The binder covers a long, mostly helical surface of a DUF5683 domain-containing protein from a Marinimicrobia bacterium. A hydrophobic stripe runs along one target helix, with positively charged side chains at one end and a mixed polar patch at the other. The binder is a 69-residue minibinder made of two helices and a connecting loop.

Target sequence: MFTYVETGLLISILGSTTYANILKKNYIAFAVEHAAISSAGKNHKYWVDIGNFKTIEDYNDEHLRNREMDDIYDANLRWSWDWDEDSNRNAFEQKRILSDQMKQVATFGAGAIVLNHMVSAIDALYLMRIGSKKKLSVQPWVPSEMVGVGYSFTVHF

Starting binder: DSDDDLKKFFLKMLKVMIKVFKKAVKIILEVDDDEEVAEKVSKLLIELFLYLYYEINNFLIYHNYYYRR

Folding the sequences together gives this model.
């Protein structure tokens, strides 16, 4: 039970991480082509911002109206973007969101692996405790429902 | 940004999982009655699973609502 769960989680983490990276390469290349951006030296906030605003001017104007002077971009060739069509901006945004979702899947998968290891360690410690008290007894009477994650719950019935 | 929020959330959940693990180990090592150990550990794990389920769902709803559009 625990081994199958960990294997499935590892495959999911590798798959979602790989897919997130492929999507990121694709949406960056797409933005270079359709929003005339320079891809070098950009953080994740930049990719979010260009998906939300048609041009750097639209972004900066909104942030200046909100008095967010520290949150604007220098309007130069390094930071400028100008989407050719809103449909392309939306297609970019959909790919960026999907890439981010795959990152979430990978992160929660890692959390699930940690949780699975902790539960497995607790189960092993409990079984060792019972085994050390029953060194003279054979364990053929362990109920069949004590397989995998169900061990601790079944014992408490 | 959204990557930092995910990291902070993961670390918060990890800290809670570690606290529960330490409590469970302490119960297994220190409580004399096997039935009491089983009851206390299973109760603790059920509470952890419910806490994690609730917190993950709230994070996904709140985070996706404000950062996915």
């Amino acid at each position: 039970m625990f081994t199958y769960v960990e294997t499935g989680l590892l495959i999911s983490i590798l798959g979602s991480t790989t897919y997130a990276n492929i999507l990121k390469k694709n949406y960056i290349a797409f933005a270079v082509e359709h929003a005339a951006i320079s891809s070098a030296g950009k953080n994740h906030k930049y990719w979010v911002d260009i998906g939300n605003f048609k041009t750097i001017e639209d972004y900066n104007d909104e942030h200046l109206r909100n008095r967010e002077m520290d949150d604007i971009y220098d309007a130069n060739l390094r930071w400028s973007w100008d989407w050719d069509e809103d449909s392309n901006r939306n297609a970019f945004e959909q790919k960026r969101i999907l890439s981010d979702q795959m990152k979430q899947v990978a992160t929660f998968g890692a959390g699930a692996i940690v949780l699975n290891h902790m539960v497995s360690a607790i189960d092993a410690l409990y079984l060792m405790r019972i085994g050390s008290k029953k060194k003279l007894s054979v364990q053929p009477w362990v109920p069949s429902e004590m397989v995998g994650v169900g061990y601790s719950f079944t014992v408490h019935f | 940004d959204s990557d930092d929020d995910l990291k902070k959330f993961f670390l918060k959940m990890l800290k809670v999982m570690i606290k529960v693990f330490k409590k469970a180990v302490k119960i297994i090592l220190e409580v004399d009655d096997d039935e009491e150990v089983a009851e206390k550990v299973s109760k603790l794990l059920i509470e952890l699973f419910l806490y994690l389920y609730y917190e993950i769902n709230n994070f996904l709803i709140y985070h996706n609502y404000y950062y996915r559009r």

All structures and binding changes here are computed predictions, not laboratory measurements. Each variant is built on the baseline, the best design so far, and compared with it. Mutations are always in the binder.

The first variant is Ser2→Pro + Phe9→Val, both in the first helix. Ser2 hydrogen-bonds to target His44, and Phe9 rests on target Phe108. This binder is predicted to outbind the starting design and becomes the baseline. Pro2 lies against His44, Val9 has no lasting contact, and binder Phe59 gains target Gln104, while binder Leu60 and Asn64 lose contacts. Proline often suits the start of a helix, but neither mutation can be credited separately.

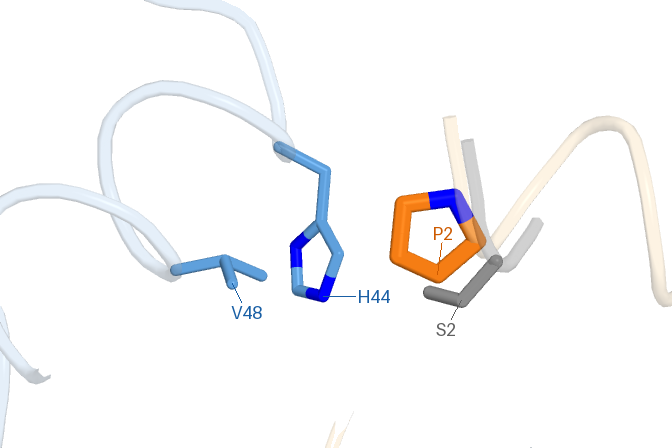
Ser2→Pro beside target His44 and Val48, with the old side chain gray, the new one orange and target residues blue. Here and below, any dashes link polar atoms that lie close in one sampled model; a bond that most other predictions lack is treated as absent in the text.

Phe49→Ile changes a second-helix residue that contacts target Leu115 and Val119. The modelled variant associates more readily than the baseline, so the mutation is carried forward. Ile49 only grazes Leu115, but binder Met13 gains target Phe108 and binder Tyr67 gains target Val48. The smaller side chain may let the helices settle better against the target.

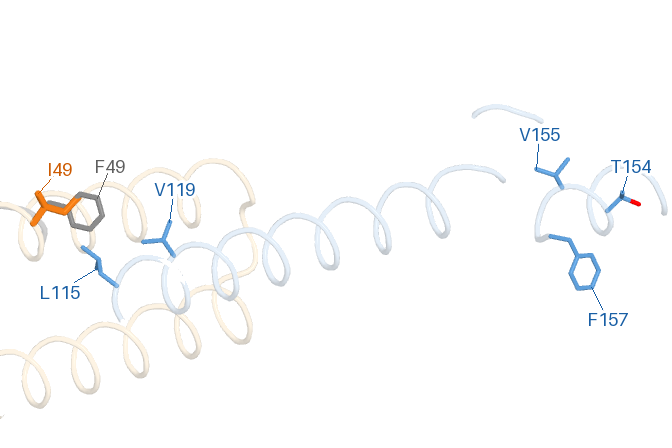
Phe49→Ile with target Leu115, Val119, Thr154, Val155 and Phe157.

Val31→Glu lies in the connecting loop, where the valine backbone hydrogen-bonds to target Arg129. Predicted affinity stays about the same, and the baseline stands. Glu31 makes the same backbone bond, which probably explains why the side chain matters little.

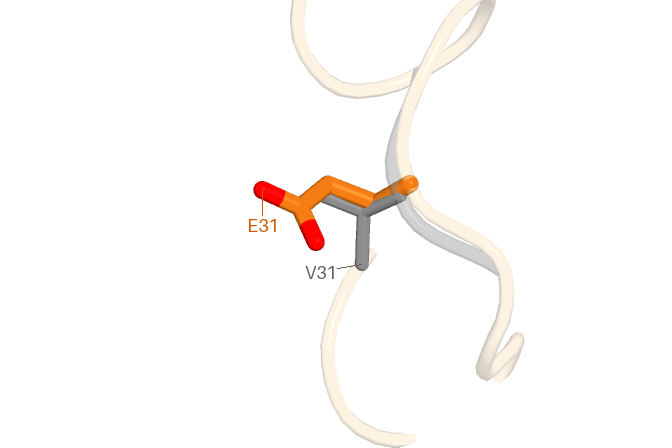
Val31→Glu, with no target residue close enough to draw.

Ile28→Trp comes late in the first helix, where isoleucine packs against target Leu125 and Arg129 and bonds to Arg129 through its backbone. The variant is expected to be far less able to bind and is dropped. Trp28 keeps the backbone bond and lies on Leu125 and target Tyr126, but binder Val37 loses Tyr126 and Met13 loses target Phe108. The bulky ring seems to displace existing packing.

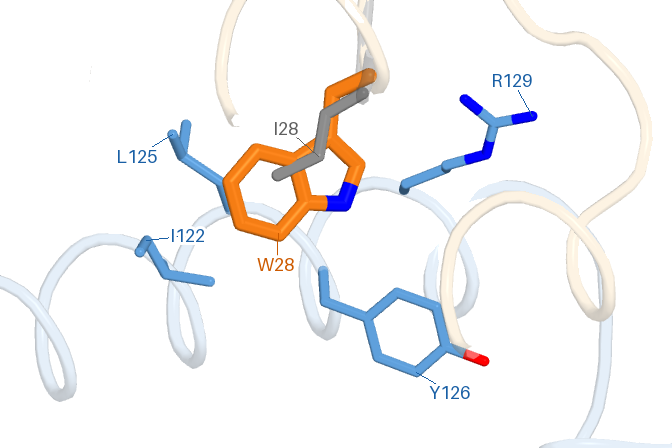
Ile28→Trp near target Ile122, Leu125, Tyr126 and Arg129, with the old binder laid onto the new pose.

Leu14→Arg replaces a first-helix leucine that sits on target Val114. It greatly weakens predicted binding and is discarded. Arg14 finds no stable partner, and contacts near both ends of the binder disappear. A charged side chain is probably a poor substitute on this hydrophobic stripe.

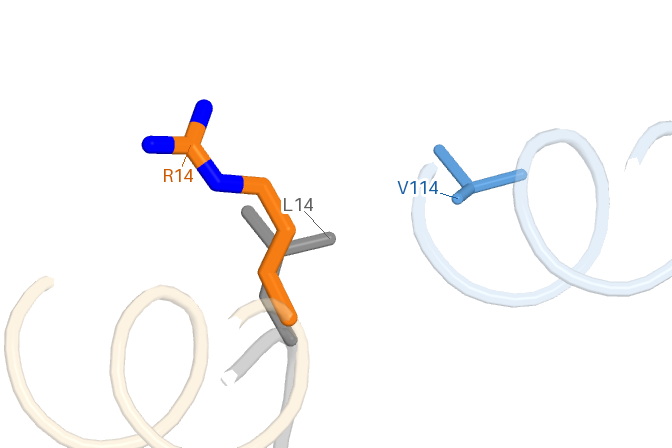
Leu14→Arg beside target Val114.

Arg68→Asn is in the binder's tail, where arginine leans on target Ile97. This binder is predicted to outperform the baseline and takes its place. Asn68 keeps Ile97 and hydrogen-bonds to target Arg96. The binder's Tyr67 backbone also bonds to target Asn52, and its Val9 reaches target Phe108. A neutral amide plausibly suits the neighborhood of Arg96 better than another positive charge.

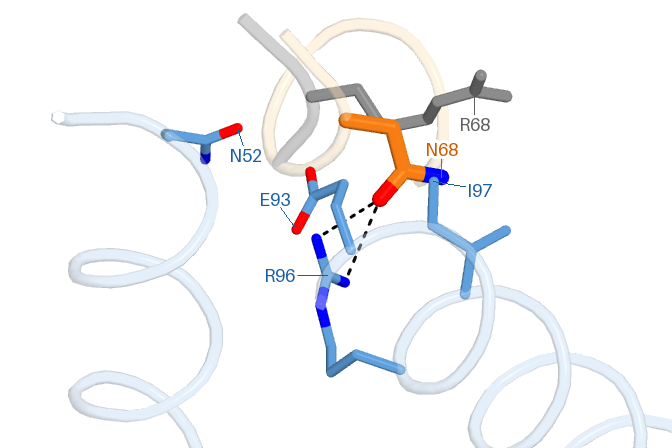
Arg68→Asn with target Asn52, Glu93, Arg96 and Ile97.

Tyr67→Met alters the end of the second helix, where tyrosine covers target Val48 and its backbone bonds to target Asn52 and Arg96. In the model this variant associates less readily, so tyrosine stays. Met67 retains Val48 and Arg96 but loses Asn52, and binder Val9 slips off target Phe108, although binder Asp1 gains a bond to the backbone of target Lys45. The rigid ring may help hold this end in position.

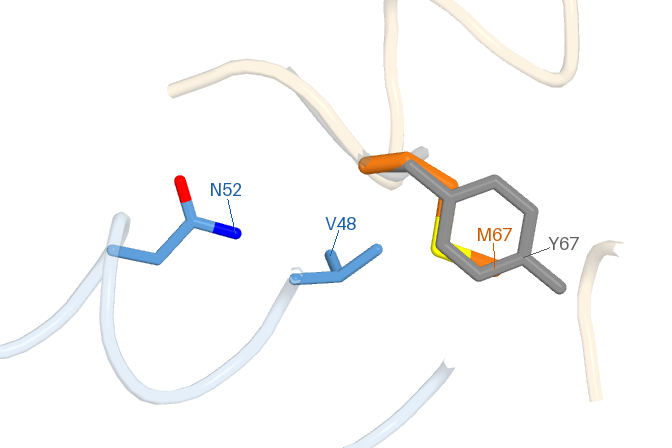
Tyr67→Met beside target Val48 and Asn52.

Leu60→Ile concerns a second-helix residue that only brushes target Gln104 and Phe108. Computed affinity is essentially unchanged, and the baseline remains. Ile60 still grazes Gln104; binder Leu48 gains target Leu115, while binder His63 loses its bond to Gln104. These small shifts may offset each other.

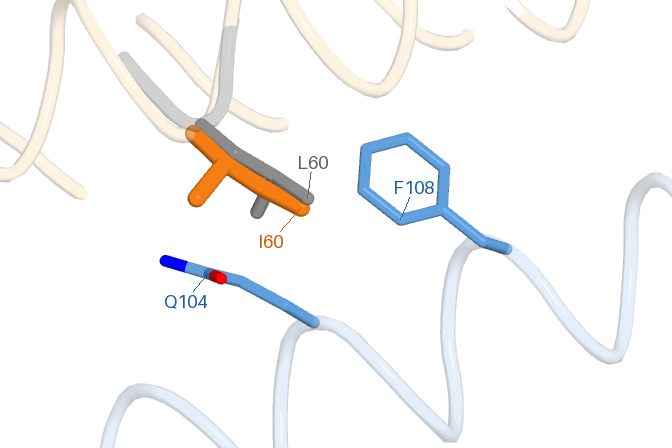
Leu60→Ile near target Gln104 and Phe108.

Met13→Leu + Ile18→Leu changes first-helix residues that respectively rest on target Phe108 and skim target Met118. The variant is expected to bind about as well as the baseline and is not adopted. Each leucine repeats its predecessor's contact, as seems reasonable for hydrophobic side chains of similar size.

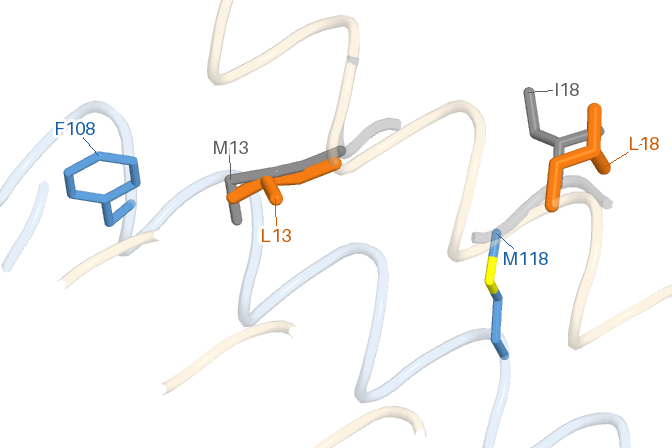
Met13→Leu + Ile18→Leu with target Phe108 and Met118.

Ile28→Trp + Asn68→Tyr spans the interface. Ile28 contacts target Leu125 and Arg129, while Asn68 bonds to target Arg96 and touches Ile97. The pair sharply weakens predicted binding and is set aside. Trp28 packs and hydrogen-bonds with Leu125 and Arg129, yet binder Val25 loses Leu125. Tyr68 lies on Arg96 and Ile97 without the hydrogen bond. Since Trp28 alone was already very costly, the tyrosine's share is unclear.

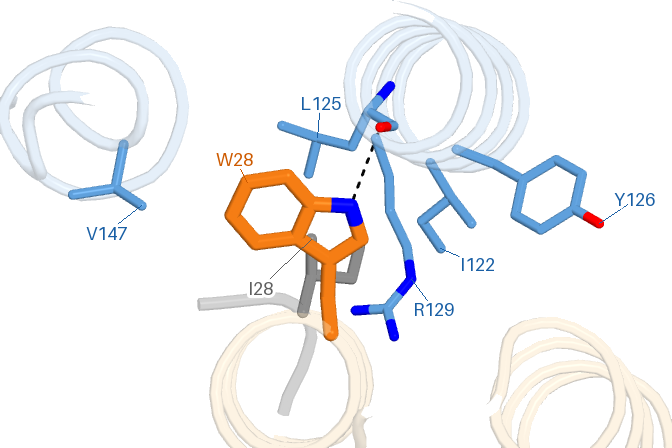
Ile28→Trp with target Ile122, Leu125, Tyr126, Arg129 and Val147.

Asp32→Phe changes a loop residue whose backbone bonds to target Arg129 and Lys133. This binder is predicted to fall far below the baseline and is dropped. The model cannot place it reliably, so its contacts are unknown. Aspartate may shape the loop or complement the nearby positive charges, even though its bonds to the target use the backbone.

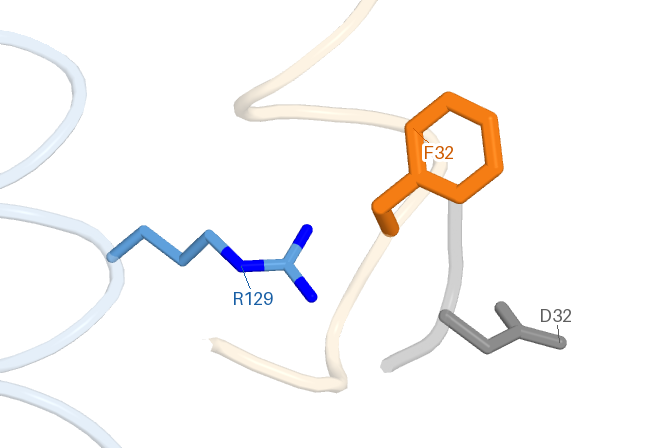
Asp32→Phe near target Arg129, with the variant laid onto the earlier design's pose.

Asn58→Gln lengthens a second-helix residue with no regular target partner. The modelled variant associates about as readily as the baseline, which stays. Gln58 also makes no lasting contact, so the similar amide probably changes little.

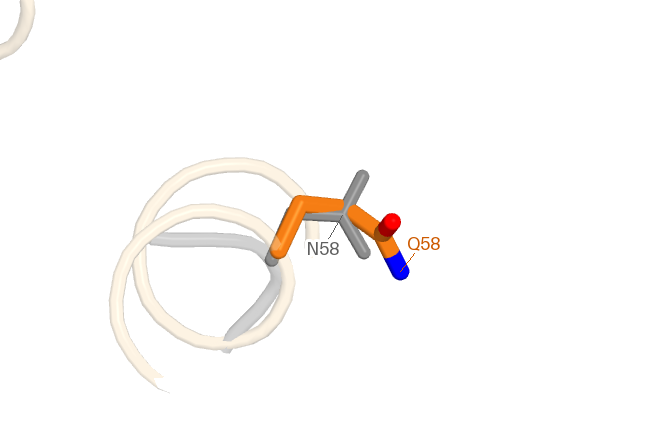
Asn58→Gln, with no target residue within drawing distance.

Ala24→Asp + Leu45→Phe mutates both helices. Both original residues touch target Ile122, and Leu45 also meets target Phe157. Predicted affinity falls steeply, and the pair is rejected. No trustworthy pose emerges. Burying a charge at position 24 or crowding position 45 could be responsible, but the two cannot be separated.

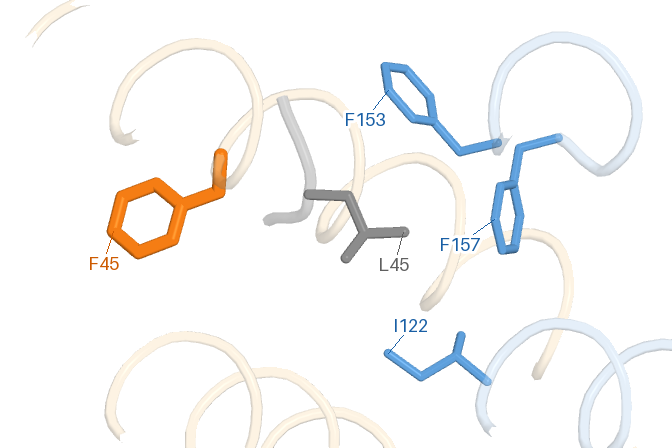
Leu45→Phe near target Ile122, Phe153 and Phe157, with the variant laid onto the earlier design's pose.

Asp1→Tyr changes the binder's first residue, which lightly touches target Asn43, His44 and Lys45. The variant is expected to be much less able to bind and is not kept. Tyr1 packs on Lys45 while binder Pro2 loses it, and binder Val9 and Leu45 also lose contacts. Losing a negative charge near the lysine and the helix start may matter, though the contacts hardly explain so large a drop.

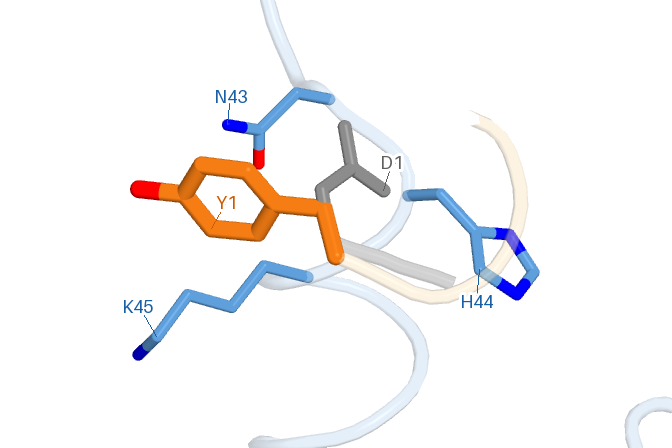
Asp1→Tyr beside target Asn43, His44 and Lys45.

Asp1→Tyr + Asp32→Arg removes the aspartate near target Lys45 and the one whose backbone holds target Arg129 and Lys133. Together they greatly weaken predicted binding, and the baseline is retained. The pose is too uncertain to read. Arg32 could repel its positive neighbors, but Tyr1 alone already causes a large loss.

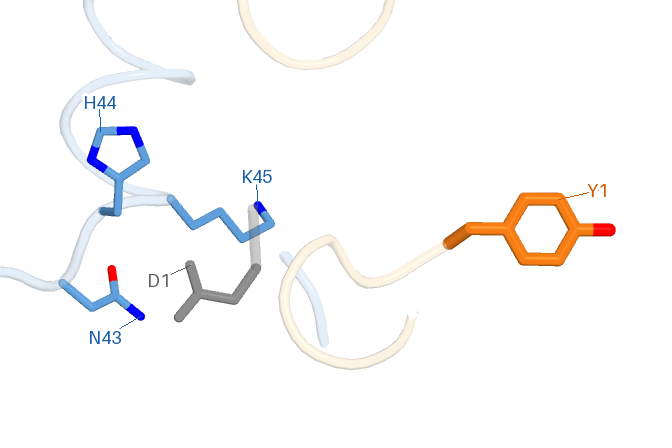
Asp1→Tyr near target Asn43, His44 and Lys45, with the variant laid onto the earlier design's pose.

Ile46→Met affects a second-helix residue without sustained target contact. This binder is predicted to roughly match the baseline and is not carried forward. Met46 likewise stays unengaged, suggesting that the position contributes little directly.

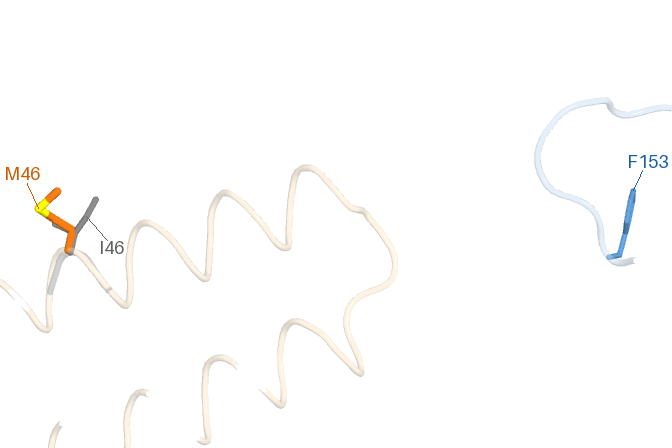
Ile46→Met near target Phe153.

Ala38→Met enlarges a second-helix residue that sits against target Tyr126. The computed association is about as favorable as before, so alanine stays. Met38 still contacts Tyr126, while binder Phe10 loses target Ala110 and binder Leu45 loses target Ile122. There appears to be room for the flexible chain, but no net benefit.

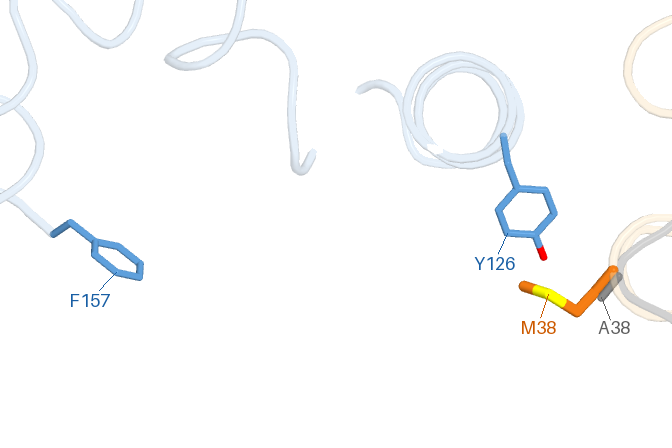
Ala38→Met with target Tyr126 and Phe157.

Asp34→Glu sits at the start of the second helix, where aspartate forms salt bridges with target Arg129 and Lys133. Predicted affinity is little changed, and the baseline holds. Glu34 keeps the salt bridges and hydrogen-bonds to target Tyr126, which binder Ala38 no longer touches. Preserving the charge probably matters more than its exact reach.

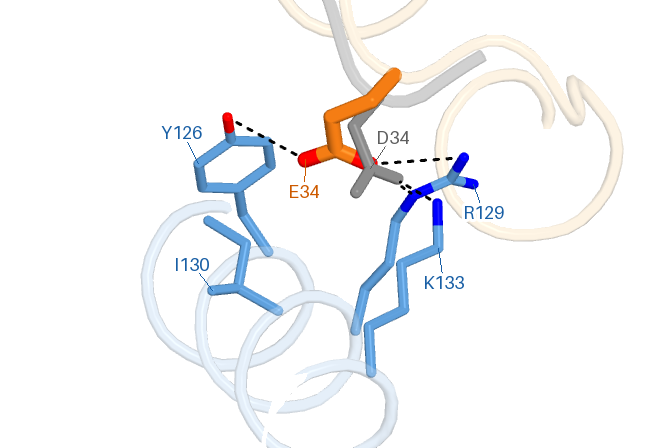
Asp34→Glu with target Tyr126, Arg129, Ile130 and Lys133.

The best design carries Ser2→Pro + Phe9→Val + Phe49→Ile + Arg68→Asn. It is predicted to bind far better than the starting binder, with a confidently modelled interface.

Final binder: DPDDDLKKVFLKMLKVMIKVFKKAVKIILEVDDDEEVAEKVSKLLIELILYLYYEINNFLIYHNYYYNR

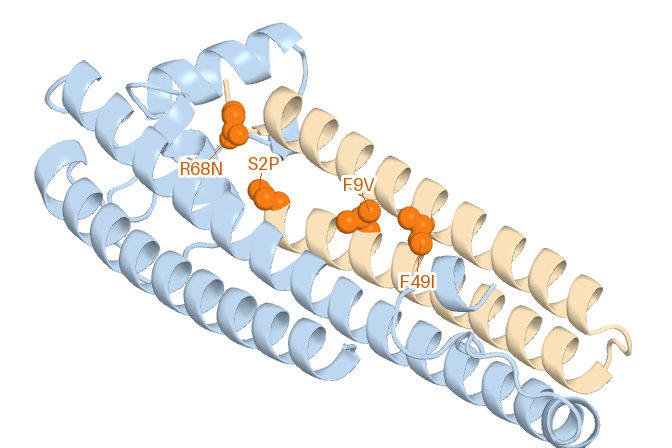
The final complex, with the target pale blue, the binder pale orange and side chains that differ from the start as orange spheres.

The predictions favor a binder that covers the target's stripe from Phe108 through Val114, Leu115, Met118 and Ile122 to Leu125 and Tyr126 with well-fitted hydrophobic side chains. Binder Leu6, Phe10, Met13, Leu14, Met17, Phe21, Ala24, Val25 and Ile28 supply much of this, supported by Val37, Leu45, Leu52, Ile56 and Phe59, though many were never varied. More bulk is not automatically helpful: isoleucine is preferred to phenylalanine at 49 and to tryptophan at 28.

At target Arg129 and Lys133, the predictions favor the binder loop's backbone bonds, aspartate at 32 and either acidic residue at 34. At the opposite end they favor binder Asp1 near target Lys45, Tyr67 on target Val48, and a small neutral hydrogen-bonding residue at 68 beside target Arg96. Positions 31, 38, 46, 58 and 60 tolerate the substitutions tried. The changes to avoid are a charge at 14, a bulky ring at 28, aromatic replacements for Asp1 or Asp32, and aspartate at 24 combined with phenylalanine at 45.